User: The target is an HNH domain-containing protein.

Target sequence: MRVSRTLPGGHISPAKLARGPNGLPLCRWCDLEILAKRRRTFCSDYCVHQWRLRTDPGYLREQVFSRDRGICAACGIDAVAAWNALKRSRGTARAAGLRLYGMKSIASRRSLWDADHIRPVAEGGGQCDLDNLRTLCLLCHREATAALRKRLRQREKRTIAMQR

Starting binder: DDEERLRRLLRRIRELYRRHGVRGSIAQAARDENGELVVLIMTRGRMFALTAKKLEKALEFFEKNPEALEDPDKLEEIIR

Co-folded model of the target and the binder:
Amino acid sequence: MRVSRTLPGGHISPAKLARGPNGLPLCRWCDLEILAKRRRTFCSDYCVHQWRLRTDPGYLREQVFSRDRGICAACGIDAVAAWNALKRSRGTARAAGLRLYGMKSIASRRSLWDADHIRPVAEGGGQCDLDNLRTLCLLCHREATAALRKRLRQREKRTIAMQR
Amino acid sequence: DDEERLRRLLRRIRELYRRHGVRGSIAQAARDENGELVVLIMTRGRMFALTAKKLEKALEFFEKNPEALEDPDKLEEIIR
């Protein structure tokens, strides 16, 4: 069951929120009435955190980095260190590094890692909980994407074969 | 044949990393700006582009001195 994927986000005034049985506004994340008098649109910092993971790509990325520090979950490379090495490099090493990561120049990116869903949308995932997110360097991310595409092709072949 | 040699050497350095639990270094085949095949070694924030000859020289040293696998200054000295 897929829940808690990305959400559109945006601002809403507390007056426009749906109301619960006691006339109190419903939390944007958990849908419970907001009981704390100092809260207007979310029950707690926990609910804000869950909301931001799904509505703010920068926040999501910061949370993944805070946990993983740029260490690739697949190959173990320190992508921050690799990025700094690429930026300092010249000549042959620079050219080869840019080509390896598929970059025309240093300006093409700001880092050598991406936050990646462990269980992707295409396989029934896409949840933005931190335990469904991992850090991958660009090379391992490309490999994971190719592996996913291969799995989806094989599933399609099996579905077609069973329909015979 | 130069590509075949370099790929054999790449497998050897990767196996050496695996055997000795090296997590802070990576080796990957890449092409330089002239399209020539090299191996990128990234270790401790440094990046080196090695030809097959230089990679072989580094491997001969590291196989006998695995404690140096994450030492970029030693690698630079070896391939100089």

Reply: Every structure and binding outcome here is a computed prediction, with nothing measured.

User: What happens if the binder's glutamate 33 goes to leucine and leucine 40 to tyrosine?

Reply: This mutant is expected to be a weaker binder, so the start remains the working design. There, loop residue Glu33 rests against the target's Ala95, and Leu40, in the second strand, against its Ala96 and Leu100. The mutant cannot be placed reliably. Tyrosine may crowd that nonpolar patch, but either mutation could be responsible.

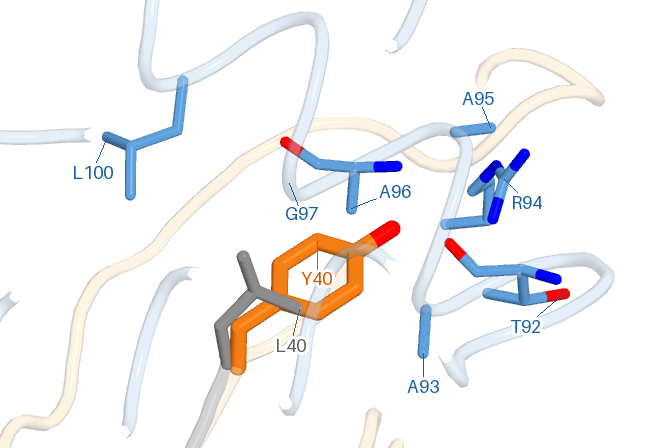
Leucine 40 to tyrosine, overlaid on the earlier pose near Ala96 and Leu100, with the old side chain gray, the new orange and target residues blue. Only one of the repeated predictions is pictured each time, with dashes for its possible hydrogen bonds; the text counts only contacts that most of the models share.

User: What about glutamate 33 to tyrosine, phenylalanine 48 to leucine and alanine 49 to arginine?

Reply: Weaker binding is expected, and the placement is uncertain. In the working design's third strand, Phe48 only grazes the target's Ala93, while Ala49 sits against its Thr92 and Ala93. A long, charged arginine may not fit there, though the three effects cannot be separated.

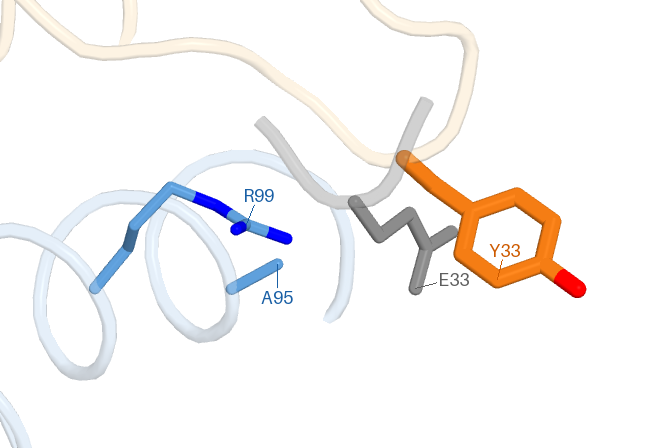
Glutamate 33 to tyrosine, overlaid on the earlier pose near the target's Ala95 and Arg99.

User: And glutamate 33 to methionine, leucine 40 to methionine and methionine 47 to glutamine?

Reply: The mutant is expected to bind more weakly, with no dependable pose. The binder's Met47 lies against the target's Leu86 and Ala93, nonpolar partners that may suit glutamine's amide poorly. The other two mutations could also contribute.

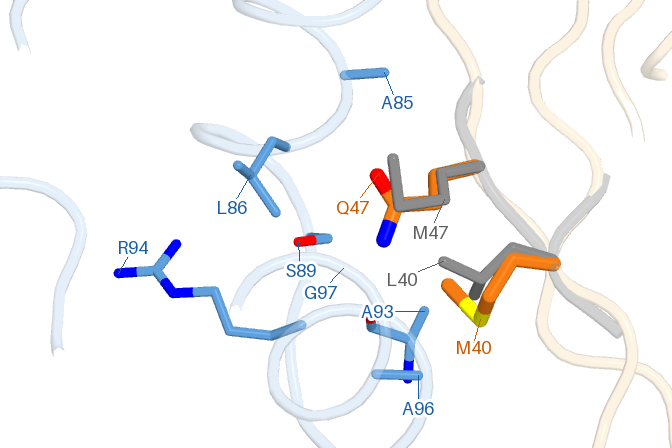
Methionine 47 to glutamine and leucine 40 to methionine, overlaid on the earlier pose near the target's Leu86, Ala93 and Ala96.

User: How does glycine 45 to threonine fare?

Reply: Expected binding is about the same, and the mutation is not kept. The binder's loop residue Gly45 makes a backbone hydrogen bond to the target's Arg88. The mutant's pose is too uncertain to tell whether that survives.

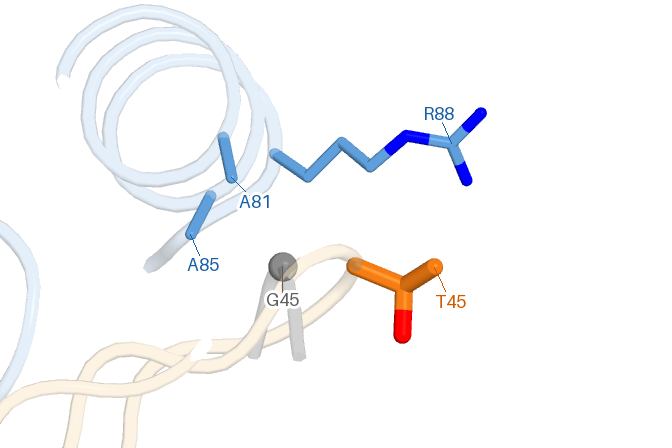
Glycine 45 to threonine beside the target's Ala85 and Arg88.

User: What about glutamine 28 to isoleucine with glycine 45 to aspartate?

Reply: This is expected to be a stronger binder and becomes the working design. In the first strand, Gln28 touches the target's Leu100 and Leu139, while Ile28 touches just Leu100. Asp45 trades the backbone bond to Arg88 for contact with the target's Asn84, and the binder's Met42 gains the target's Ala82. A nonpolar residue beside leucine and an acid near arginine are both plausible gains, but neither is tested alone.

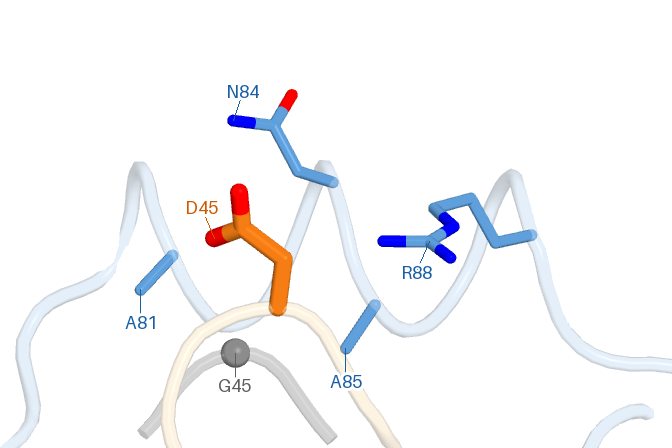
Glycine 45 to aspartate beside the target's Asn84 and Arg88.

User: And aspartate 45 to tryptophan?

Reply: A weaker binder is expected, so Asp45 stays. Tryptophan leans on the target's Arg88 instead of Asn84, and the binder's Glu33 loses the target's Ala95. The large ring may be an awkward fit in this polar spot.

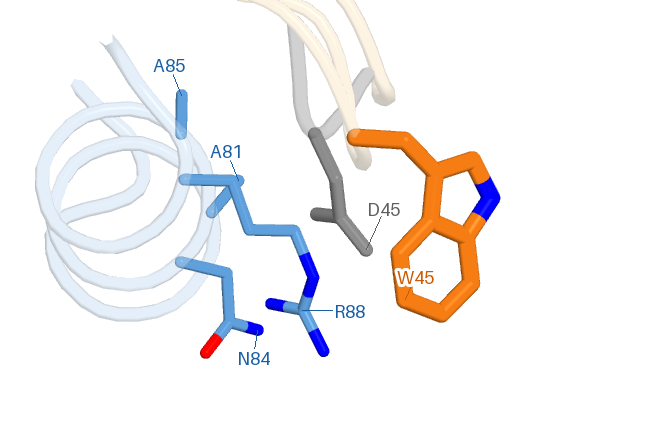
Aspartate 45 to tryptophan beside the target's Asn84 and Arg88.

User: What does glycine 35 to aspartate do?

Reply: It is expected to make a stronger binder and joins the working design. Gly35, in the second strand, has no steady target contact, whereas Asp35 forms a salt bridge with the target's Arg99. As this is the only mutation, the new charge pair is the likely reason.

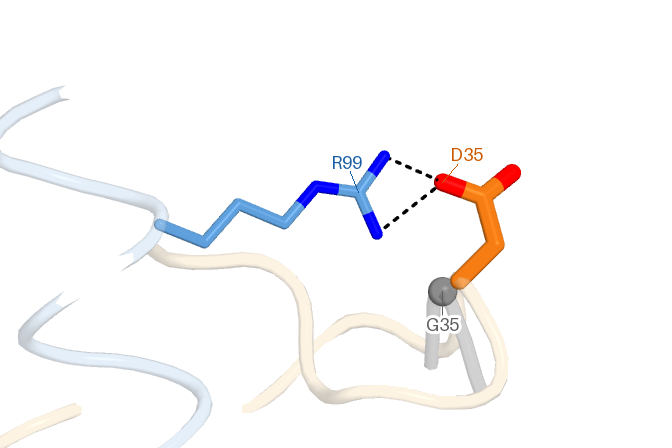
Glycine 35 to aspartate beside the target's Arg99.

User: What about glutamate 33 to lysine, methionine 42 to isoleucine and alanine 49 to histidine?

Reply: This mutant is expected to be a far weaker binder and is set aside. It has no reliable pose, so the fate of the second-strand contacts from Met42 to the target's Ala82 and Tyr101 is unknown. Lys33 puts positive charge near the target's Arg99, and His49 adds bulk against its Thr92 and Ala93. Either might hurt, but no mutation is isolated.

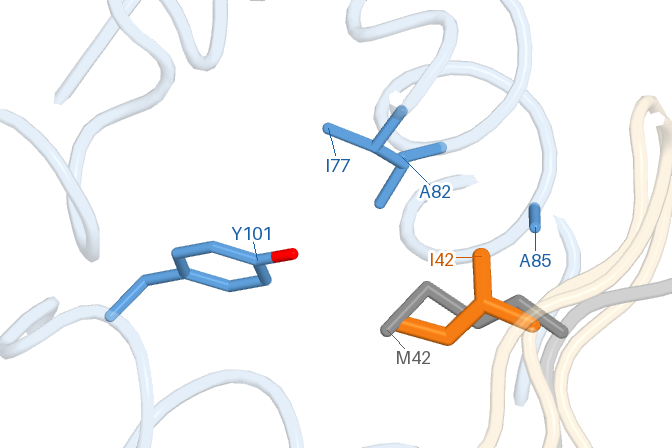
Methionine 42 to isoleucine, overlaid on the earlier pose near the target's Ala82 and Tyr101.

User: And isoleucine 26 to histidine with methionine 42 to isoleucine?

Reply: Stronger binding is expected, and both enter the working design. His26, in the first strand, keeps isoleucine's contact with the target's Ile77. Ile42 keeps the target's Ala82 but loses Tyr101. These contacts do not explain the gain, although histidine does bring a ring capable of hydrogen bonding. Ile42 is evidently tolerated here, which points to the other mutations in the previous mutant.

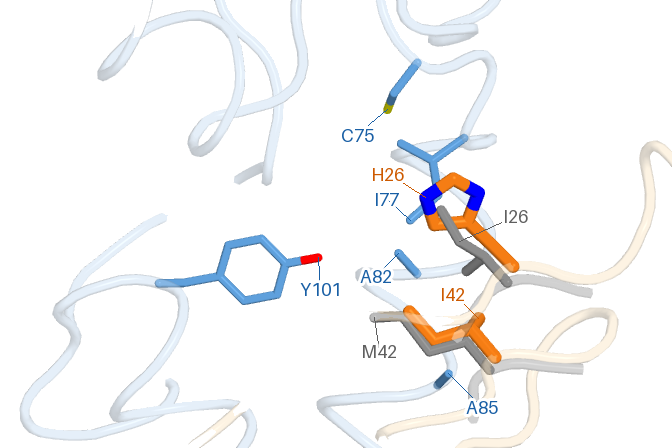
Methionine 42 to isoleucine and isoleucine 26 to histidine beside the target's Cys75, Ile77 and Ala82.

User: What about arginine 19 to lysine and asparagine 65 to histidine?

Reply: No real change in binding is expected, and neither is kept. Position 19, in the binder's first helix, and position 65, in a loop, make no steady target contact before or after.

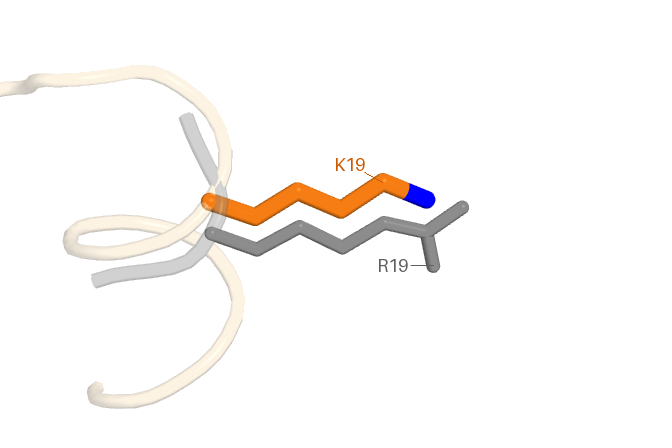
Arginine 19 to lysine, with no target residue near enough to draw.

User: How about isoleucine 28 to alanine and alanine 30 to leucine?

Reply: The pair is expected to give a far weaker binder and is dropped. In the working design, Ile28 now reaches the target's Leu100 and Leu139, but Ala28 merely brushes Leu100. Along the same strand, position 30 shifts from the target's Leu100 to Ala96. The binder's Arg31 and Asp32 lose their contact and backbone hydrogen bond, respectively, with the target's Arg99, and Glu33 loses Ala95. Removing bulk at one site and adding it at the other may unseat the strand.

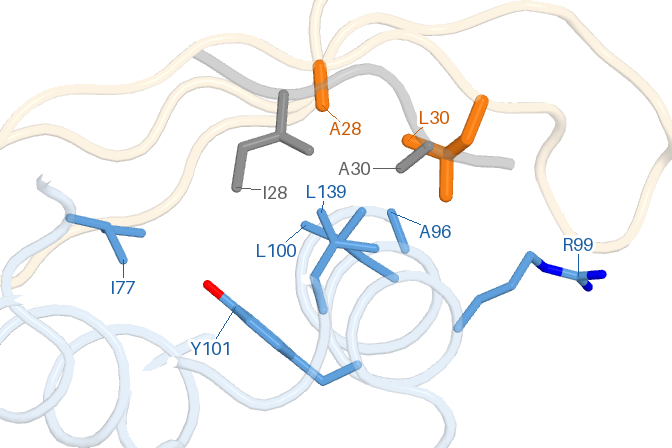
Isoleucine 28 to alanine and alanine 30 to leucine beside the target's Ala96, Leu100 and Leu139.

User: And aspartate 1 to serine, arginine 31 to glutamate and leucine 59 to valine?

Reply: The mutant is expected to bind about equally well, so the working design stands. Binder positions 1 and 59 make no steady target contact. Glu31 keeps arginine's contact with the target's Arg99 and adds a salt bridge, while Ile42 gains the target's Ile77. Losses may offset this: Glu33 leaves the target's Ala95, and Asp45 loses a salt bridge to the target's Arg88 seen in the working design.

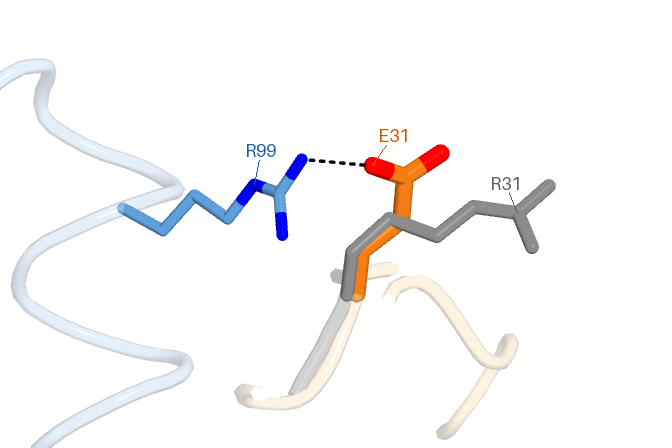
Arginine 31 to glutamate beside the target's Arg99.

User: What about isoleucine 28 to tyrosine, arginine 31 to glutamate and glutamate 56 to arginine?

Reply: This one is expected to be a stronger binder, and all three enter the working design. Tyr28 keeps the target's Leu100 and Leu139 and also reaches its Ile77. Glu31 only skims the target's Ala95, Ala96 and Arg99, and Arg56, in the second helix, has no steady contact. Elsewhere, Ala30 meets the target's Ala96, Ile42 gains Ile77, and Glu33 trades Ala95 for a hydrogen bond to Thr92. Asp45 loses its salt bridge to the target's Arg88, but the binder's Arg46 also moves away from that like charge. The ring spanning a nonpolar patch is a plausible cause, though it is not isolated.

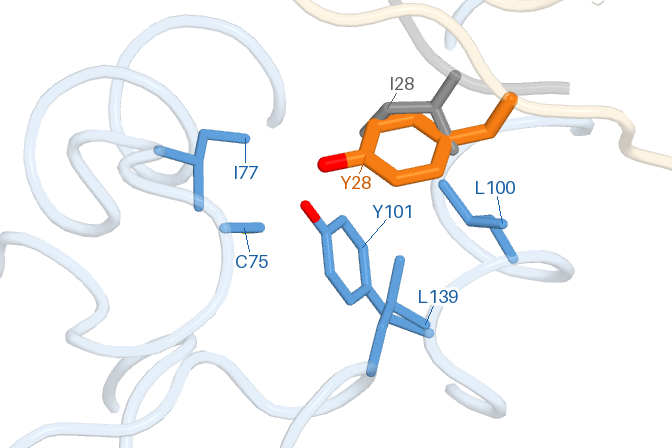
Isoleucine 28 to tyrosine beside the target's Ile77, Leu100 and Leu139.

User: And glutamate 31 to alanine?

Reply: Binding is expected to be essentially unchanged, and Glu31 stays. Alanine skims the same target residues, suggesting that the acid contributes little. Asp45 regains its salt bridge to the target's Arg88, but Arg46 again nears that arginine, and Ile42 loses the target's Ile77 and Tyr101.

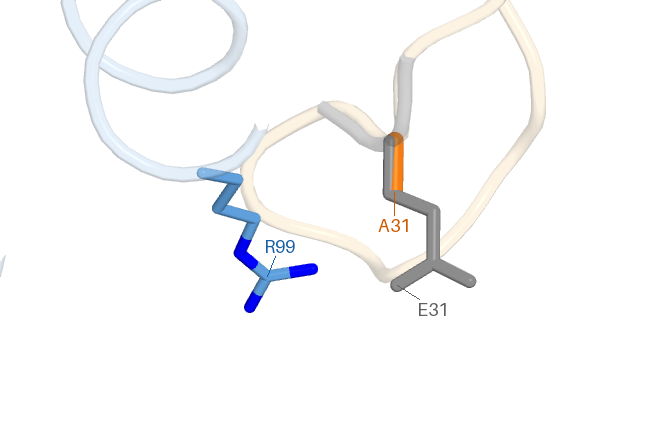
Glutamate 31 to alanine beside the target's Arg99.

User: What about aspartate 32 to tyrosine, methionine 47 to threonine and alanine 49 to tryptophan?

Reply: A far weaker binder is expected, with no trustworthy pose, so none is kept. In the working design, Asp32 makes a backbone hydrogen bond to the target's Arg99, Met47 covers its Ala85 and Leu86, and Ala49 meets its Thr92 and Ala93. Threonine may be too short and tryptophan too large, but their effects are entangled with that of Tyr32.

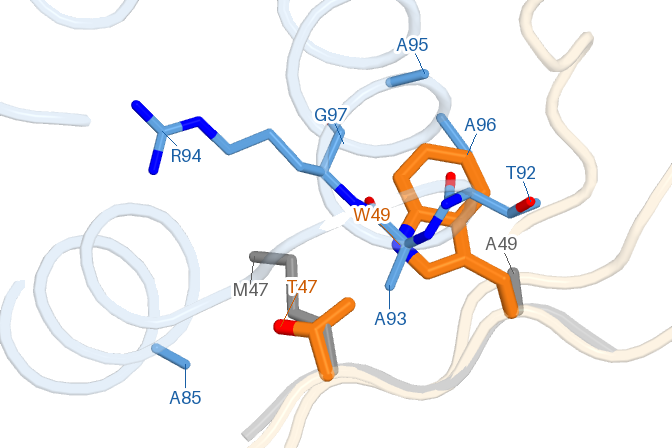
Methionine 47 to threonine and alanine 49 to tryptophan, overlaid on the earlier pose near the target's Ala85, Thr92 and Ala93.

User: And tyrosine 17 to arginine, arginine 44 to glycine and aspartate 45 to glutamate?

Reply: Expected binding is comparable, and the working design stands. Arg17, in the first helix, newly grazes the target's Cys75, while Gly44 gives up a faint contact with its Ala81. Glu45 keeps aspartate's backbone bond to the target's Arg88, touches Ala81 and hydrogen-bonds to Asn84. Met47 gains the target's Ser89, but Ile42 loses its Ile77 and Tyr101, perhaps cancelling the gains.

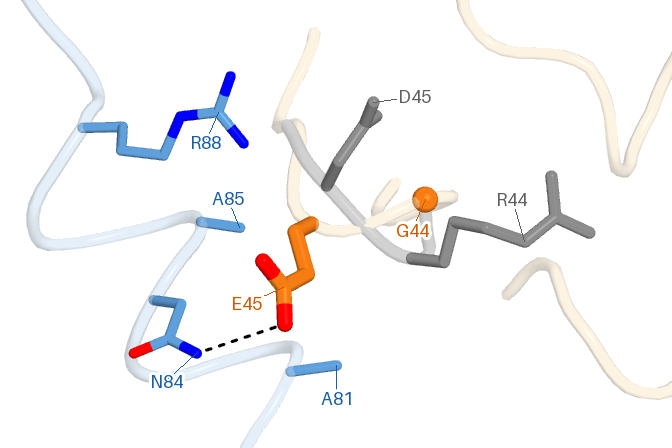
Aspartate 45 to glutamate and arginine 44 to glycine beside the target's Ala81, Asn84 and Arg88.

User: Which design is best overall?

Reply: The working design carrying His26, Tyr28, Glu31, Asp35, Ile42, Asp45 and Arg56. It is expected to be a far stronger binder than the start, and its interface is predicted with confidence.

Final sequence: DDEERLRRLLRRIRELYRRHGVRGSHAYAAEDENDELVVLIITRDRMFALTAKKLRKALEFFEKNPEALEDPDKLEEIIR

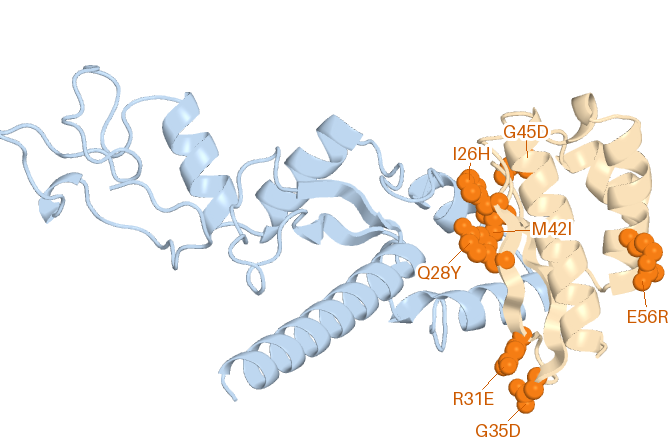
The final complex, with the target pale blue, the binder pale orange and side chains that differ from the start as orange spheres.

User: What does this target want from a binder?

Reply: The predictions favor strands that lay nonpolar side chains against the target's helices. A large residue such as Tyr28 spans the target's Ile77, Leu100 and Leu139. The binder's Leu40, Ile42 and Met47 cover the target's Ala96, Tyr101, Leu86 and their neighbors, while small Ala30 and Ala49 fit against its Ala96 and Ala93, respectively.

Polar contacts complete the predicted interface. The best-supported gain is the acid at binder position 35 pairing with the target's Arg99. His26 hydrogen-bonds to the backbone of the target's Cys75 and Ile77, Glu33 bonds to its Thr92, and Asp32 and Asp45 make backbone bonds with its Arg99 and Arg88.

The predictions disfavor tryptophan at binder position 45. On less certain evidence from combined mutations, they also argue against shrinking position 28, enlarging 30 or 49, putting polar residues at 47, and replacing Glu33 or Leu40.